Redesigning an antibody Fv against a bacterial acylphosphatase

A helical glutamine, touched by both antibody chains at once, was the most distinctive residue of the site on this acylphosphatase from Gammaproteobacteria. To one side lay a hydrophobic stretch of its own helix, and to the other a strand with an accessible backbone.

Target sequence: MAKICISAFVAGKVQGVWFRKSTMDEALSYGLTGWVRNLSDGRVQVMLCGESNAVRQVEAWLQIGPALANVAQVISESLPYDESFNGFVMRGDEREC

Starting Fv: VH: QVQLVQSGAEVKKPGSSVKVSCKASGYTFTDYFISWVRQAPGQGLEYLGIILTLKGRANYNEKFKGRVTITADKSTSTAYMELSSLRSEDTAVYYCARDSLFPYLLGSLMDVWGQGTMVTVSS VL: DVVMTQSPLSLPVTLGQPASISCRSSQSVTYNPDKIYLYWFQQRPGQSPRRLIYEASKRASGVPDRFSGSGSGTDFTLKISRVEAEDVGVYYCMQSFGRPYTFGQGTKLEIK

Structure prediction before any mutation:
């Protein structure tokens, strides 16, 4: 299987529960690139890129999330691999340097 | 052959707990979620929750108000569902089912079901 | 929660005749035209549920081609082109678009 990306939107009790940090940790443990951010409507948006099996593992994890989360929905789309991402980052945090 | 084999029928008193087991065979246990569904006599199907067996982390139907606990033991390829503070309306057949890692794609969601475990709650 | 409503709830059918079961969801369970989070299950008397249809219209492995599914958005249909004796049981639709996963009330198919 080749490398792929997915774009995912996660709804439920998913903000203020360490979702972004936990997603970054999971993605990095599988060697994935991309990003995660909170949206103003209360959802979390995730971009995951890498080996298809590794992307699928983190996509499955998004269905559950960290212990404090209560995930109600994950909607995802497969996208062509995008090699432009470096590492995996949390977006929308002013404190990031 | 892919199989989910559940523990035997149970008779319980109100206020007690029950723990139902679901042993998987014929596939890699950690490659699938296990979900739990119940069916009261003469009634339809009701979703209880799901566990990512690889990580041991579960998601629950909030209707059960924290009374349900779903766990997995990777060393025995067995999932468990525990329901506490039992009421007479919890009398039902409890099923486990296998869910794919990609329930939105490929169509492996609930493709294999256990045989069911009858739990009877009576005074 | 997404409410799934089936009709009819009871369906007496003559052997060899077609049968049709309707399922309506309280909100769309379709994400773009190609991703439909709708399933059909069959439960024969005394047995566990068996998955018949996934993604509204795709037959599961080992399911006879007399079973077909259709629909999108909020309205879905399961059809049996020619009912056989082994088709007796209860049929459920289910959505996986959002949690908790929810089932319809069931349609009991009987031979008259």
């Amino acid at each position: 299987m080749a490398k792929i990306c997915i774009s995912a939107f996660v709804a439920g009790k998913v903000q203020g529960v360490w979702f972004r940090k936990s997603t970054m940790d999971e993605a990095l443990s599988y060697g994935l690139t991309g990003w995660v951010r909170n949206l103003s409507d209360g959802r979390v948006q995730v971009m995951l890129c890498g080996e298809s099996n590794a992307v699928r593992q983190v996509e499955a994890w998004l269905q559950i999330g960290p212990a404090l989360a209560n995930v109600a929905q994950v909607i995802s789309e497969s996208l062509p691999y995008d090699e432009s991402f470096n590492g995996f980052v949390m977006r929308g945090d002013e404190r990031e340097c | 052959q892919v199989q989910l084999v559940q523990s035997g029928a149970e008779v319980k008193k109100p206020g007690s707990s029950v723990k139902v087991s679901c042993k998987a065979s014929g596939y890699t246990f950690t490659d699938y979620f296990i979900s739990w569904v119940r069916q009261a006599p003469g009634q339809g199907l009701e979703y209880l929750g799901i566990i990512l067996t690889l990580k041991g982390r579960a998601n629950y139907n909030e209707k059960f108000k924290g009374r349900v606990t779903i766990t997995a033991d990777k060393s025995t390829s067995t999932a468990y569902m525990e329901l506490s503070s039992l009421r007479s309306e919890d009398t039902a057949v409890y099923y486990c089912a296998r869910d794919s890692l990609f329930p939105y794609l490929l169509g492996s969601l609930m493709d294999v079901w256990g045989q069911g475990t009858m739990v009877t709650v009576s005074s | 929660d997404v409410v799934m409503t089936q009709s009819p709830l009871s369906l007496p059918v003559t052997l060899g005749q077609p049968a049709s079961i309707s399922c309506r969801s309280s909100q769309s369970v379709t994400y773009n035209p190609d991703k439909i989070y709708l399933y059909w299950f069959q439960q024969r008397p005394g047995q566990s549920p068996r998955r018949l249809i996934y993604e509204a219209s795709k037959r599961a492995s080992g399911v006879p081609d007399r079973f077909s599914g259709s629909g999108s958005g909020t309205d879905f249909t399961l059809k049996i082109s020619r009912v056989e004796a082994e088709d007796v049981g209860v049929y459920y639709c289910m959505q996986s678009f959002g949690r908790p996963y929810t089932f319809g009330q069931g349609t009991k198919l009987e031979i008259k």

Every structure and every effect on binding described here was predicted by computation, and none was measured. Antibody residues carry HC or LC, for heavy or light chain, and unprefixed residues belong to the target. Numbering is sequential along each chain and follows no antibody scheme.

In the starting model, HC Phe33, HC Leu52 and HC Leu101 covered the helix around Ala60, Trp61 and Ile64, while HC Lys55 paired with Glu26. The light chain lay along the strand from Ala72 to Glu77. The glutamine, Gln63, met HC Phe33, HC Tyr104 and LC Arg99.

1. HC F102W with LC Y31A, G98F and R99K gave a predicted loss against the starting design. LC Ala31 barely reached Ile75 and lost the tyrosine's hydrogen bond to Glu77. LC Lys99 still bonded to the Gln63 side chain, but no longer to its backbone. HC Trp102 lay on Arg56 as the phenylalanine had, and LC Phe98 added packing on Gln73, apparently too little to compensate.

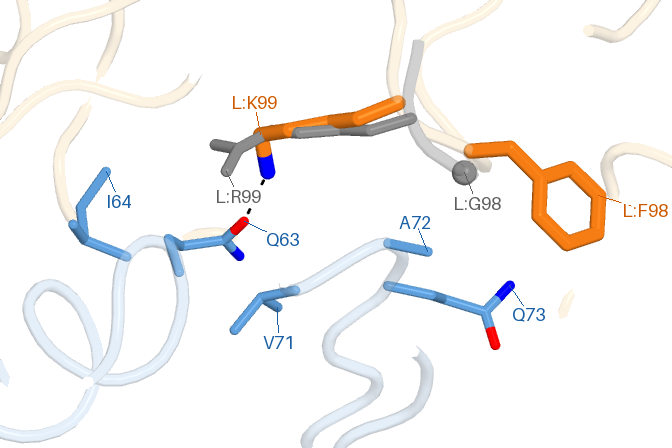
LC R99K and G98F near Gln63, Ala72 and Gln73, with old side chains in gray, new ones in orange and target residues in blue. The close-ups each come from a single predicted structure, whose polar contacts are dashed; the text goes by what most predictions agree on, which may be fewer bonds.

2. LC F97V, made alone, reduced predicted binding. This CDR-L3 residue kept its backbone hydrogen bond to Gln73, but valine lost the ring's packing on Gln73 and Ile75, and LC Tyr31 let go of Glu77. A short, branched side chain probably could not reach across the strand.

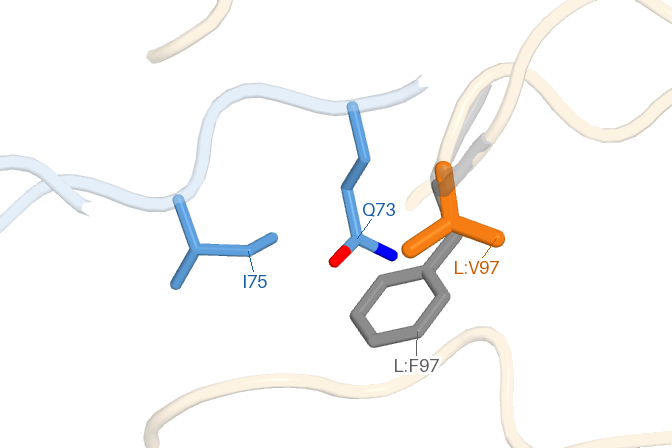
LC F97V beside Gln73 and Ile75.

3. HC L52Q with LC Y37V and F97S came out far behind in the prediction. The variant could not be placed reliably on the target, so there were no new contacts to read. The original residues had covered Trp61, Gln73 and Ile75, and stripping hydrophobic surface from both chains at once was a plausible cause.

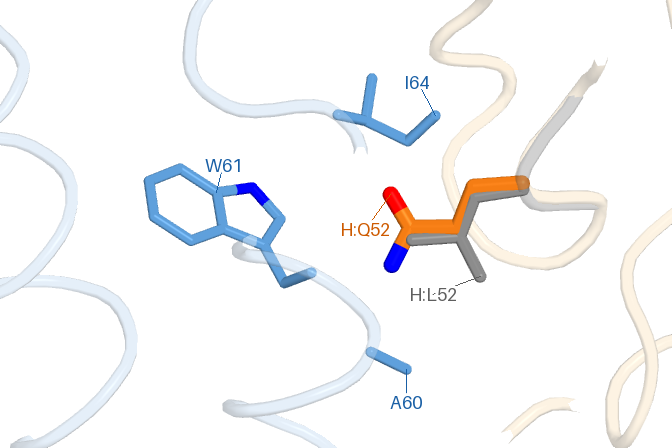
HC L52Q, laid onto the earlier design's pose, near Ala60, Trp61 and Ile64.

4. HC R57L outperformed the starting design in silico and became the running best. The CDR-H2 arginine had stretched over Ile64, Pro66 and Ala67 and bonded to the Gly65 backbone. Leucine kept only Ile64, but HC Leu52 now reached Ala60 and HC Lys55 settled against Tyr30. A compact, uncharged side chain seemed to seat the loop better on this hydrophobic surface.

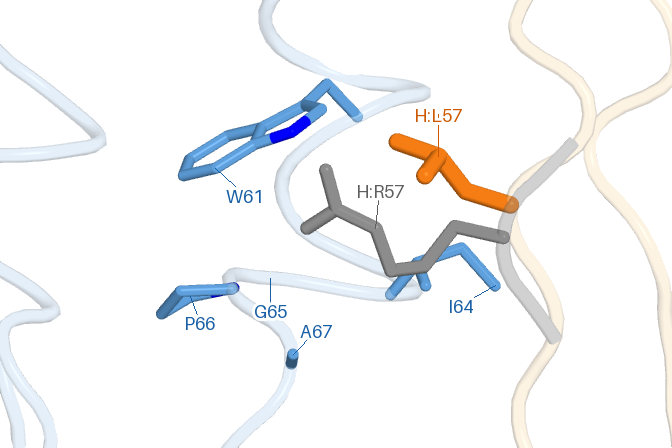
HC R57L with Trp61, Ile64, Gly65, Pro66 and Ala67.

5. HC L54G, F102P and L105D left predicted binding essentially unchanged and were not kept. HC Leu54 had only grazed Tyr30 and Gln57, and HC position 105 made no lasting contact with either side chain. HC Pro102 rested on Glu59 as well as Arg56, while HC Tyr104 lost its packing on Arg56. The aromatic ring at HC position 102 looked dispensable.

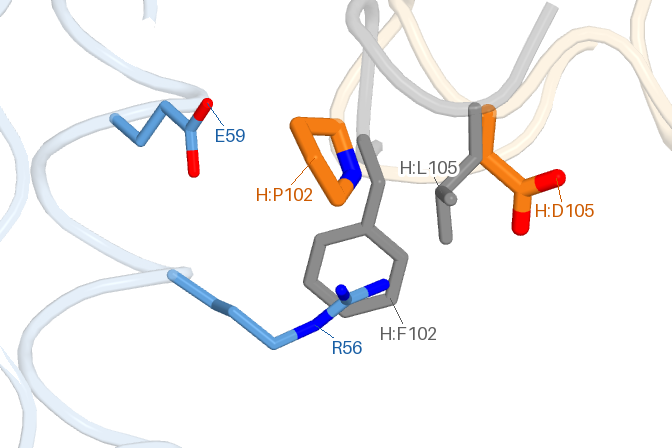
HC F102P and L105D, shown with Arg56 and Glu59.

6. HC L52D, P103S and Y104L with LC K35N were computed to be unfavorable. HC Asp52 gave up the leucine's packing on Ala60 and Trp61, and LC Asn35 lost a faint touch on Ser76. In CDR-H3, HC Ser103 gained hydrogen bonds to Glu59 and Ser76, and HC Leu104 traded Arg56 and Glu59 for Ser76 and Ser78. The cost of a carboxylate beside the hydrophobic patch may have outweighed those additions.

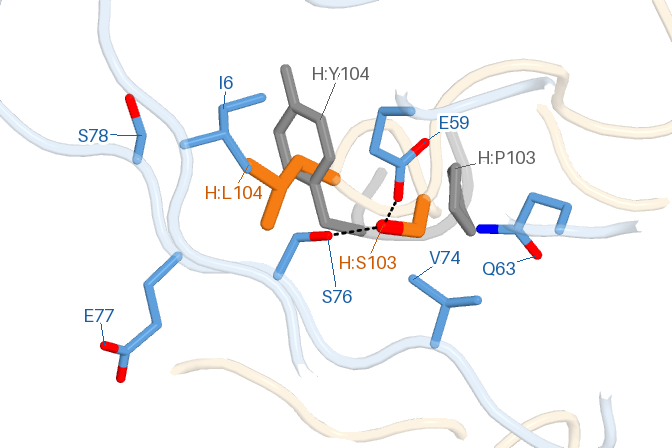
HC Y104L and P103S among Glu59, Gln63, Ser76 and Ser78.

7. HC Y104R came out level with the running best in the prediction and was set aside. The tyrosine had bonded to Arg56 and leaned on it and Glu59. Arginine formed a salt bridge with Glu59 and lay against Ser76, but also brought its positive charge close to Arg56. Attraction and repulsion may have roughly cancelled.

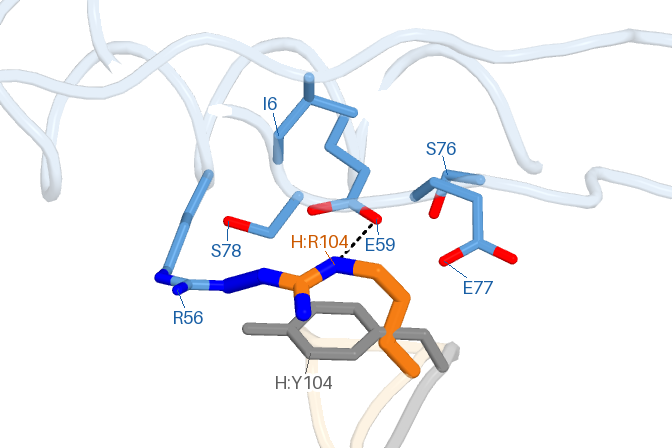
HC Y104R near Arg56, Glu59 and Ser76.

8. HC K55Y, A58M and L101Y with LC Y37M produced a large predicted loss. HC Tyr55 made new contacts with Tyr30, Gln57 and Trp61 but forfeited the Glu26 salt bridge, and HC Met58 only brushed Ile64, like the alanine. HC Tyr101 spread from Ala60 onto Gln63 while HC Phe33 lost Ala60 and Ile64, which suggested crowding over the helix. On the strand, LC Met37 no longer reached Ile75.

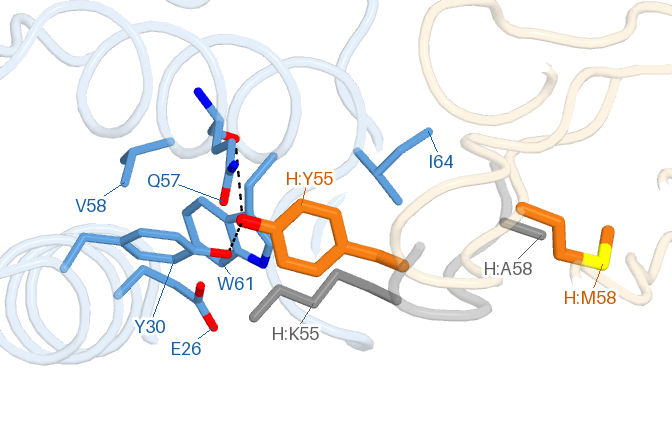
HC K55Y and A58M with Glu26, Tyr30, Gln57, Trp61 and Ile64.

9. HC Y104R with LC T30Q and G98L improved predicted binding, and all three mutations entered the running best. HC Arg104 repeated its round 7 contacts and added a hydrogen bond to Ser78. LC Leu98 lay against Gln73, where glycine had merely skimmed Ala72, and LC Gln30 stayed clear of the target. Since the arginine alone had been neutral, the gain presumably needed a light-chain change, most plausibly the leucine, although that was not isolated.

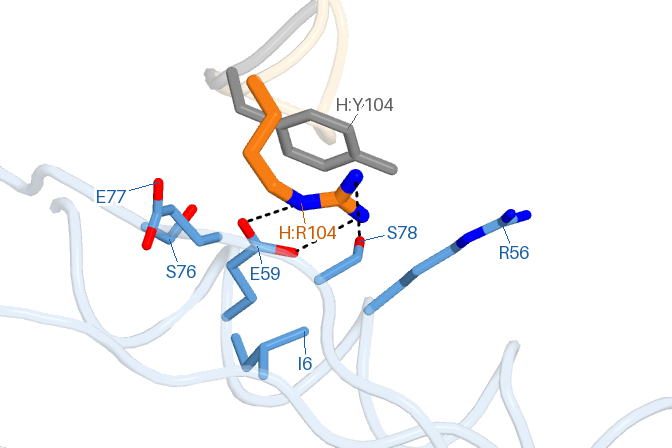
HC Y104R with Arg56, Glu59, Ser76 and Ser78.

10. HC F33L, D99S and F102Q with LC K35N underperformed in silico. The CDR-H1 phenylalanine had spanned Ala60, Gln63 and Ile64, whereas HC Leu33 scarcely met Ala60, and HC Leu101 slid from Ala60 to Gln57. HC Gln102 only grazed Arg56, LC Asn35 lost the lysine's bond to the Ser76 backbone, and HC position 99 remained out of contact. Uncovering the helix was the likeliest explanation.

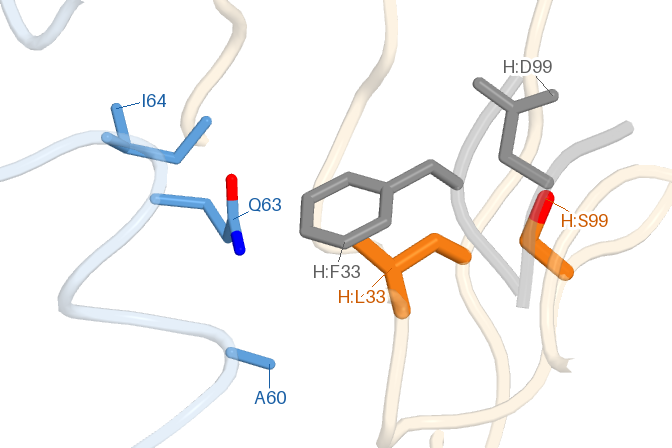
HC F33L and D99S, shown with Ala60, Gln63 and Ile64.

11. HC G56V, F102Q and S108N made no appreciable difference to predicted binding, so the running best stood. HC positions 56 and 108 had no stable target contact before or after. HC Gln102 preserved the packing on Arg56 and added a hydrogen bond to it, which argued against blaming the glutamine alone for round 10.

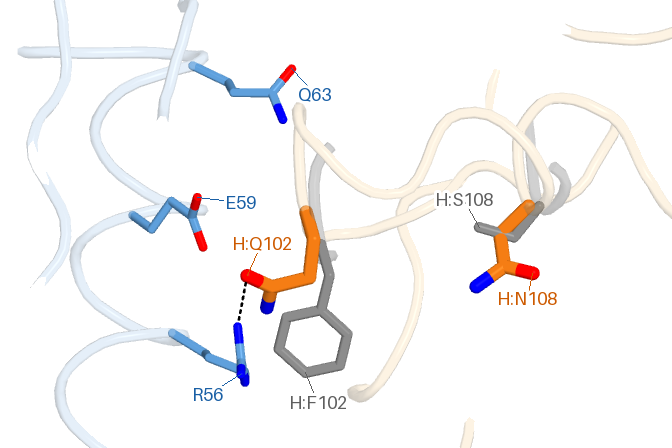
HC F102Q and S108N with Arg56, Glu59 and Gln63.

12. With HC F33M, L57W and R104Y, predicted binding was sharply reduced. HC Met33 held Gln63 but not Ala60 or Ile64, and HC Trp57 sat on Trp61 instead of Ile64, so both positions abandoned that isoleucine. HC Tyr104 exchanged the Glu59 salt bridge and serine contacts for its earlier hold on Arg56 and Glu59. New CDR-H3 contacts with Gln63 and Val74 evidently did not make up the difference.

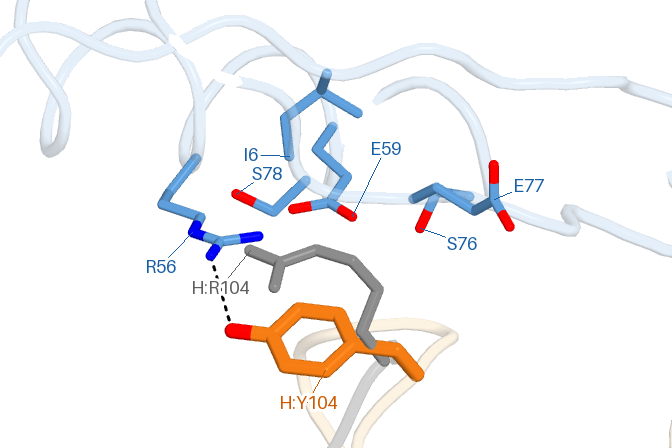
HC R104Y beside Arg56, Glu59, Ser76 and Ser78.

13. HC L54R, L57R and R104Y with LC K35N came out behind in the prediction. HC Arg54 bonded to Gln57, and HC Arg57 recovered its original reach from Ile64 to Ala67. However, HC Tyr104 and LC Asn35 made no lasting contact, which removed the Glu59 salt bridge and their links to the strand. The result agreed with round 4, though the reversion at HC position 57 could not be singled out.

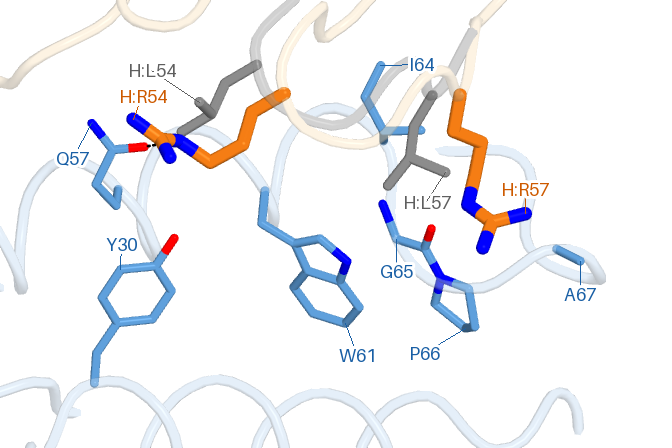
HC L57R and L54R with Gln57, Ile64, Gly65, Pro66 and Ala67.

14. LC Y31F, F97I and L98K brought a predicted loss. LC Phe31 still lay on Ile75 and LC Lys98 on Gln73, much like their predecessors. LC Ile97 kept the backbone hydrogen bond to Gln73 but lost the side-chain packing, as valine had in round 2. That parallel suggested a poor fit for branched aliphatic residues there, without clearing the other two mutations.

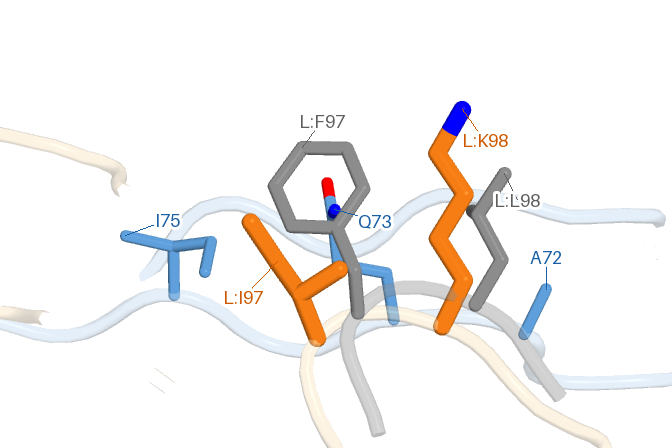
LC F97I and L98K along Ala72, Gln73 and Ile75.

15. HC L57F, N59S and F102E with LC F97Y were computed to be about neutral and were not carried forward. HC Phe57 retained Ile64 and added Trp61, while HC Ser59 swapped a hydrogen bond to Asn70 for contact with Ile64. HC Glu102 formed a salt bridge with Arg56 but sat near Glu59, mirroring the charge conflict of round 7. LC Tyr97 reproduced the phenylalanine's contacts, consistent with a preference for a ring.

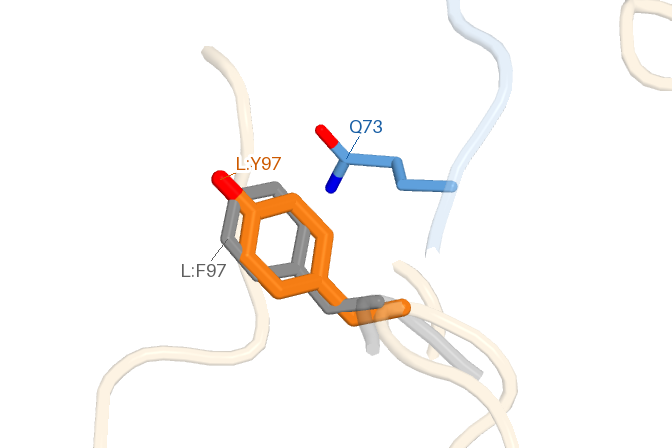
LC F97Y beside Gln73.

16. HC L57N and F102P with LC R99G underperformed the running best in silico. LC Gly99 kept the main-chain hydrogen bond with Ala72 but lost the arginine's bonds to Gln63 and its packing on Ala72, and LC Leu98 came off Gln73. HC Asn57 still touched Ile64, and HC Pro102 shifted from Arg56 to Glu59 and Ala60. With that proline tolerated in round 5, the missing arginine was the leading suspect.

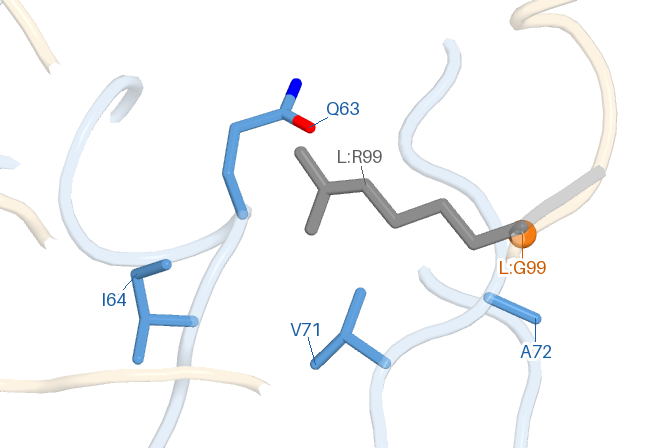
LC R99G near Gln63, Ile64, Val71 and Ala72.

17. HC F102Q, L105D, S108N and L109F gave a predicted gain and were adopted. HC Gln102 lay on Arg56 as the phenylalanine had, and the other three made no stable target contact. Elsewhere, HC Pro103 reached Val74, the HC Leu101 backbone bonded to Gln63 and HC Asn59 bonded to the Val71 backbone, while LC Lys35 lost its bond to Ser76 and LC Arg99 its bond to the Gln63 side chain. These contacts did not clearly explain the gain, although CDR-H3 may have settled differently. Only HC L109F had not already appeared in a neutral round, but it was never tested alone.

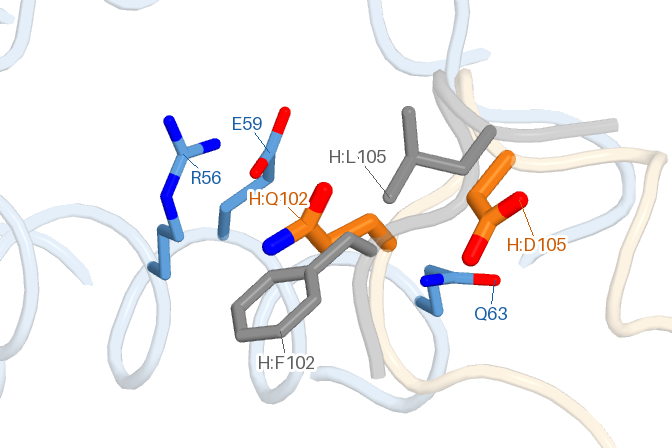
HC F102Q and L105D with Arg56, Glu59 and Gln63.

The round 17 design was the best overall, with a confidently modelled interface and a large predicted gain over the start. It carried HC R57L, F102Q, Y104R, L105D, S108N and L109F, together with LC T30Q and G98L.

Final Fv: VH: QVQLVQSGAEVKKPGSSVKVSCKASGYTFTDYFISWVRQAPGQGLEYLGIILTLKGLANYNEKFKGRVTITADKSTSTAYMELSSLRSEDTAVYYCARDSLQPRDLGNFMDVWGQGTMVTVSS VL: DVVMTQSPLSLPVTLGQPASISCRSSQSVQYNPDKIYLYWFQQRPGQSPRRLIYEASKRASGVPDRFSGSGSGTDFTLKISRVEAEDVGVYYCMQSFLRPYTFGQGTKLEIK

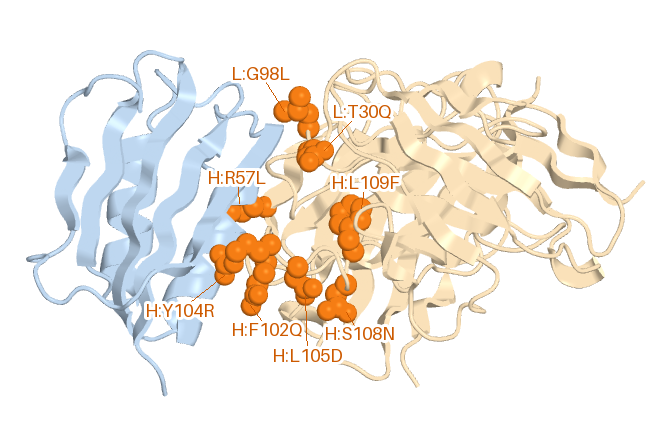
The whole final complex, with the target in pale blue, the antibody in pale orange and side chains that differ from the start as orange spheres.

On the helix, the predictions favored close hydrophobic cover of Ala60, Trp61 and Ile64, supplied by HC Phe33 and leucines at HC positions 52, 57 and 101. Only the leucine at HC position 57 was shown to help by itself, and the others were inferred from combined mutations. Around this patch, the favored designs kept HC Lys55 paired with Glu26 and LC Arg99 linking Gln63 to Ala72.

Along the strand, the predictions favored an aromatic ring at LC position 97, probably a leucine at LC position 98 against Gln73, and LC Tyr31 and LC Tyr37 on Ile75. The neighboring charges of Arg56 and Glu59 were harder to exploit, because a salt bridge to either brought a like charge close to the other. HC position 102 accepted varied side chains, and HC Arg104 came out ahead only alongside other mutations.

The changes to avoid, on these predictions, were branched aliphatic residues at LC position 97 and, less certainly, polar residues at HC position 52, loss of the ring at HC position 33, replacement of LC Arg99, and added bulk that displaces neighbors from Ala60 and Ile64. Extra hydrogen bonds did not rescue predicted binding in designs that gave up that hydrophobic cover.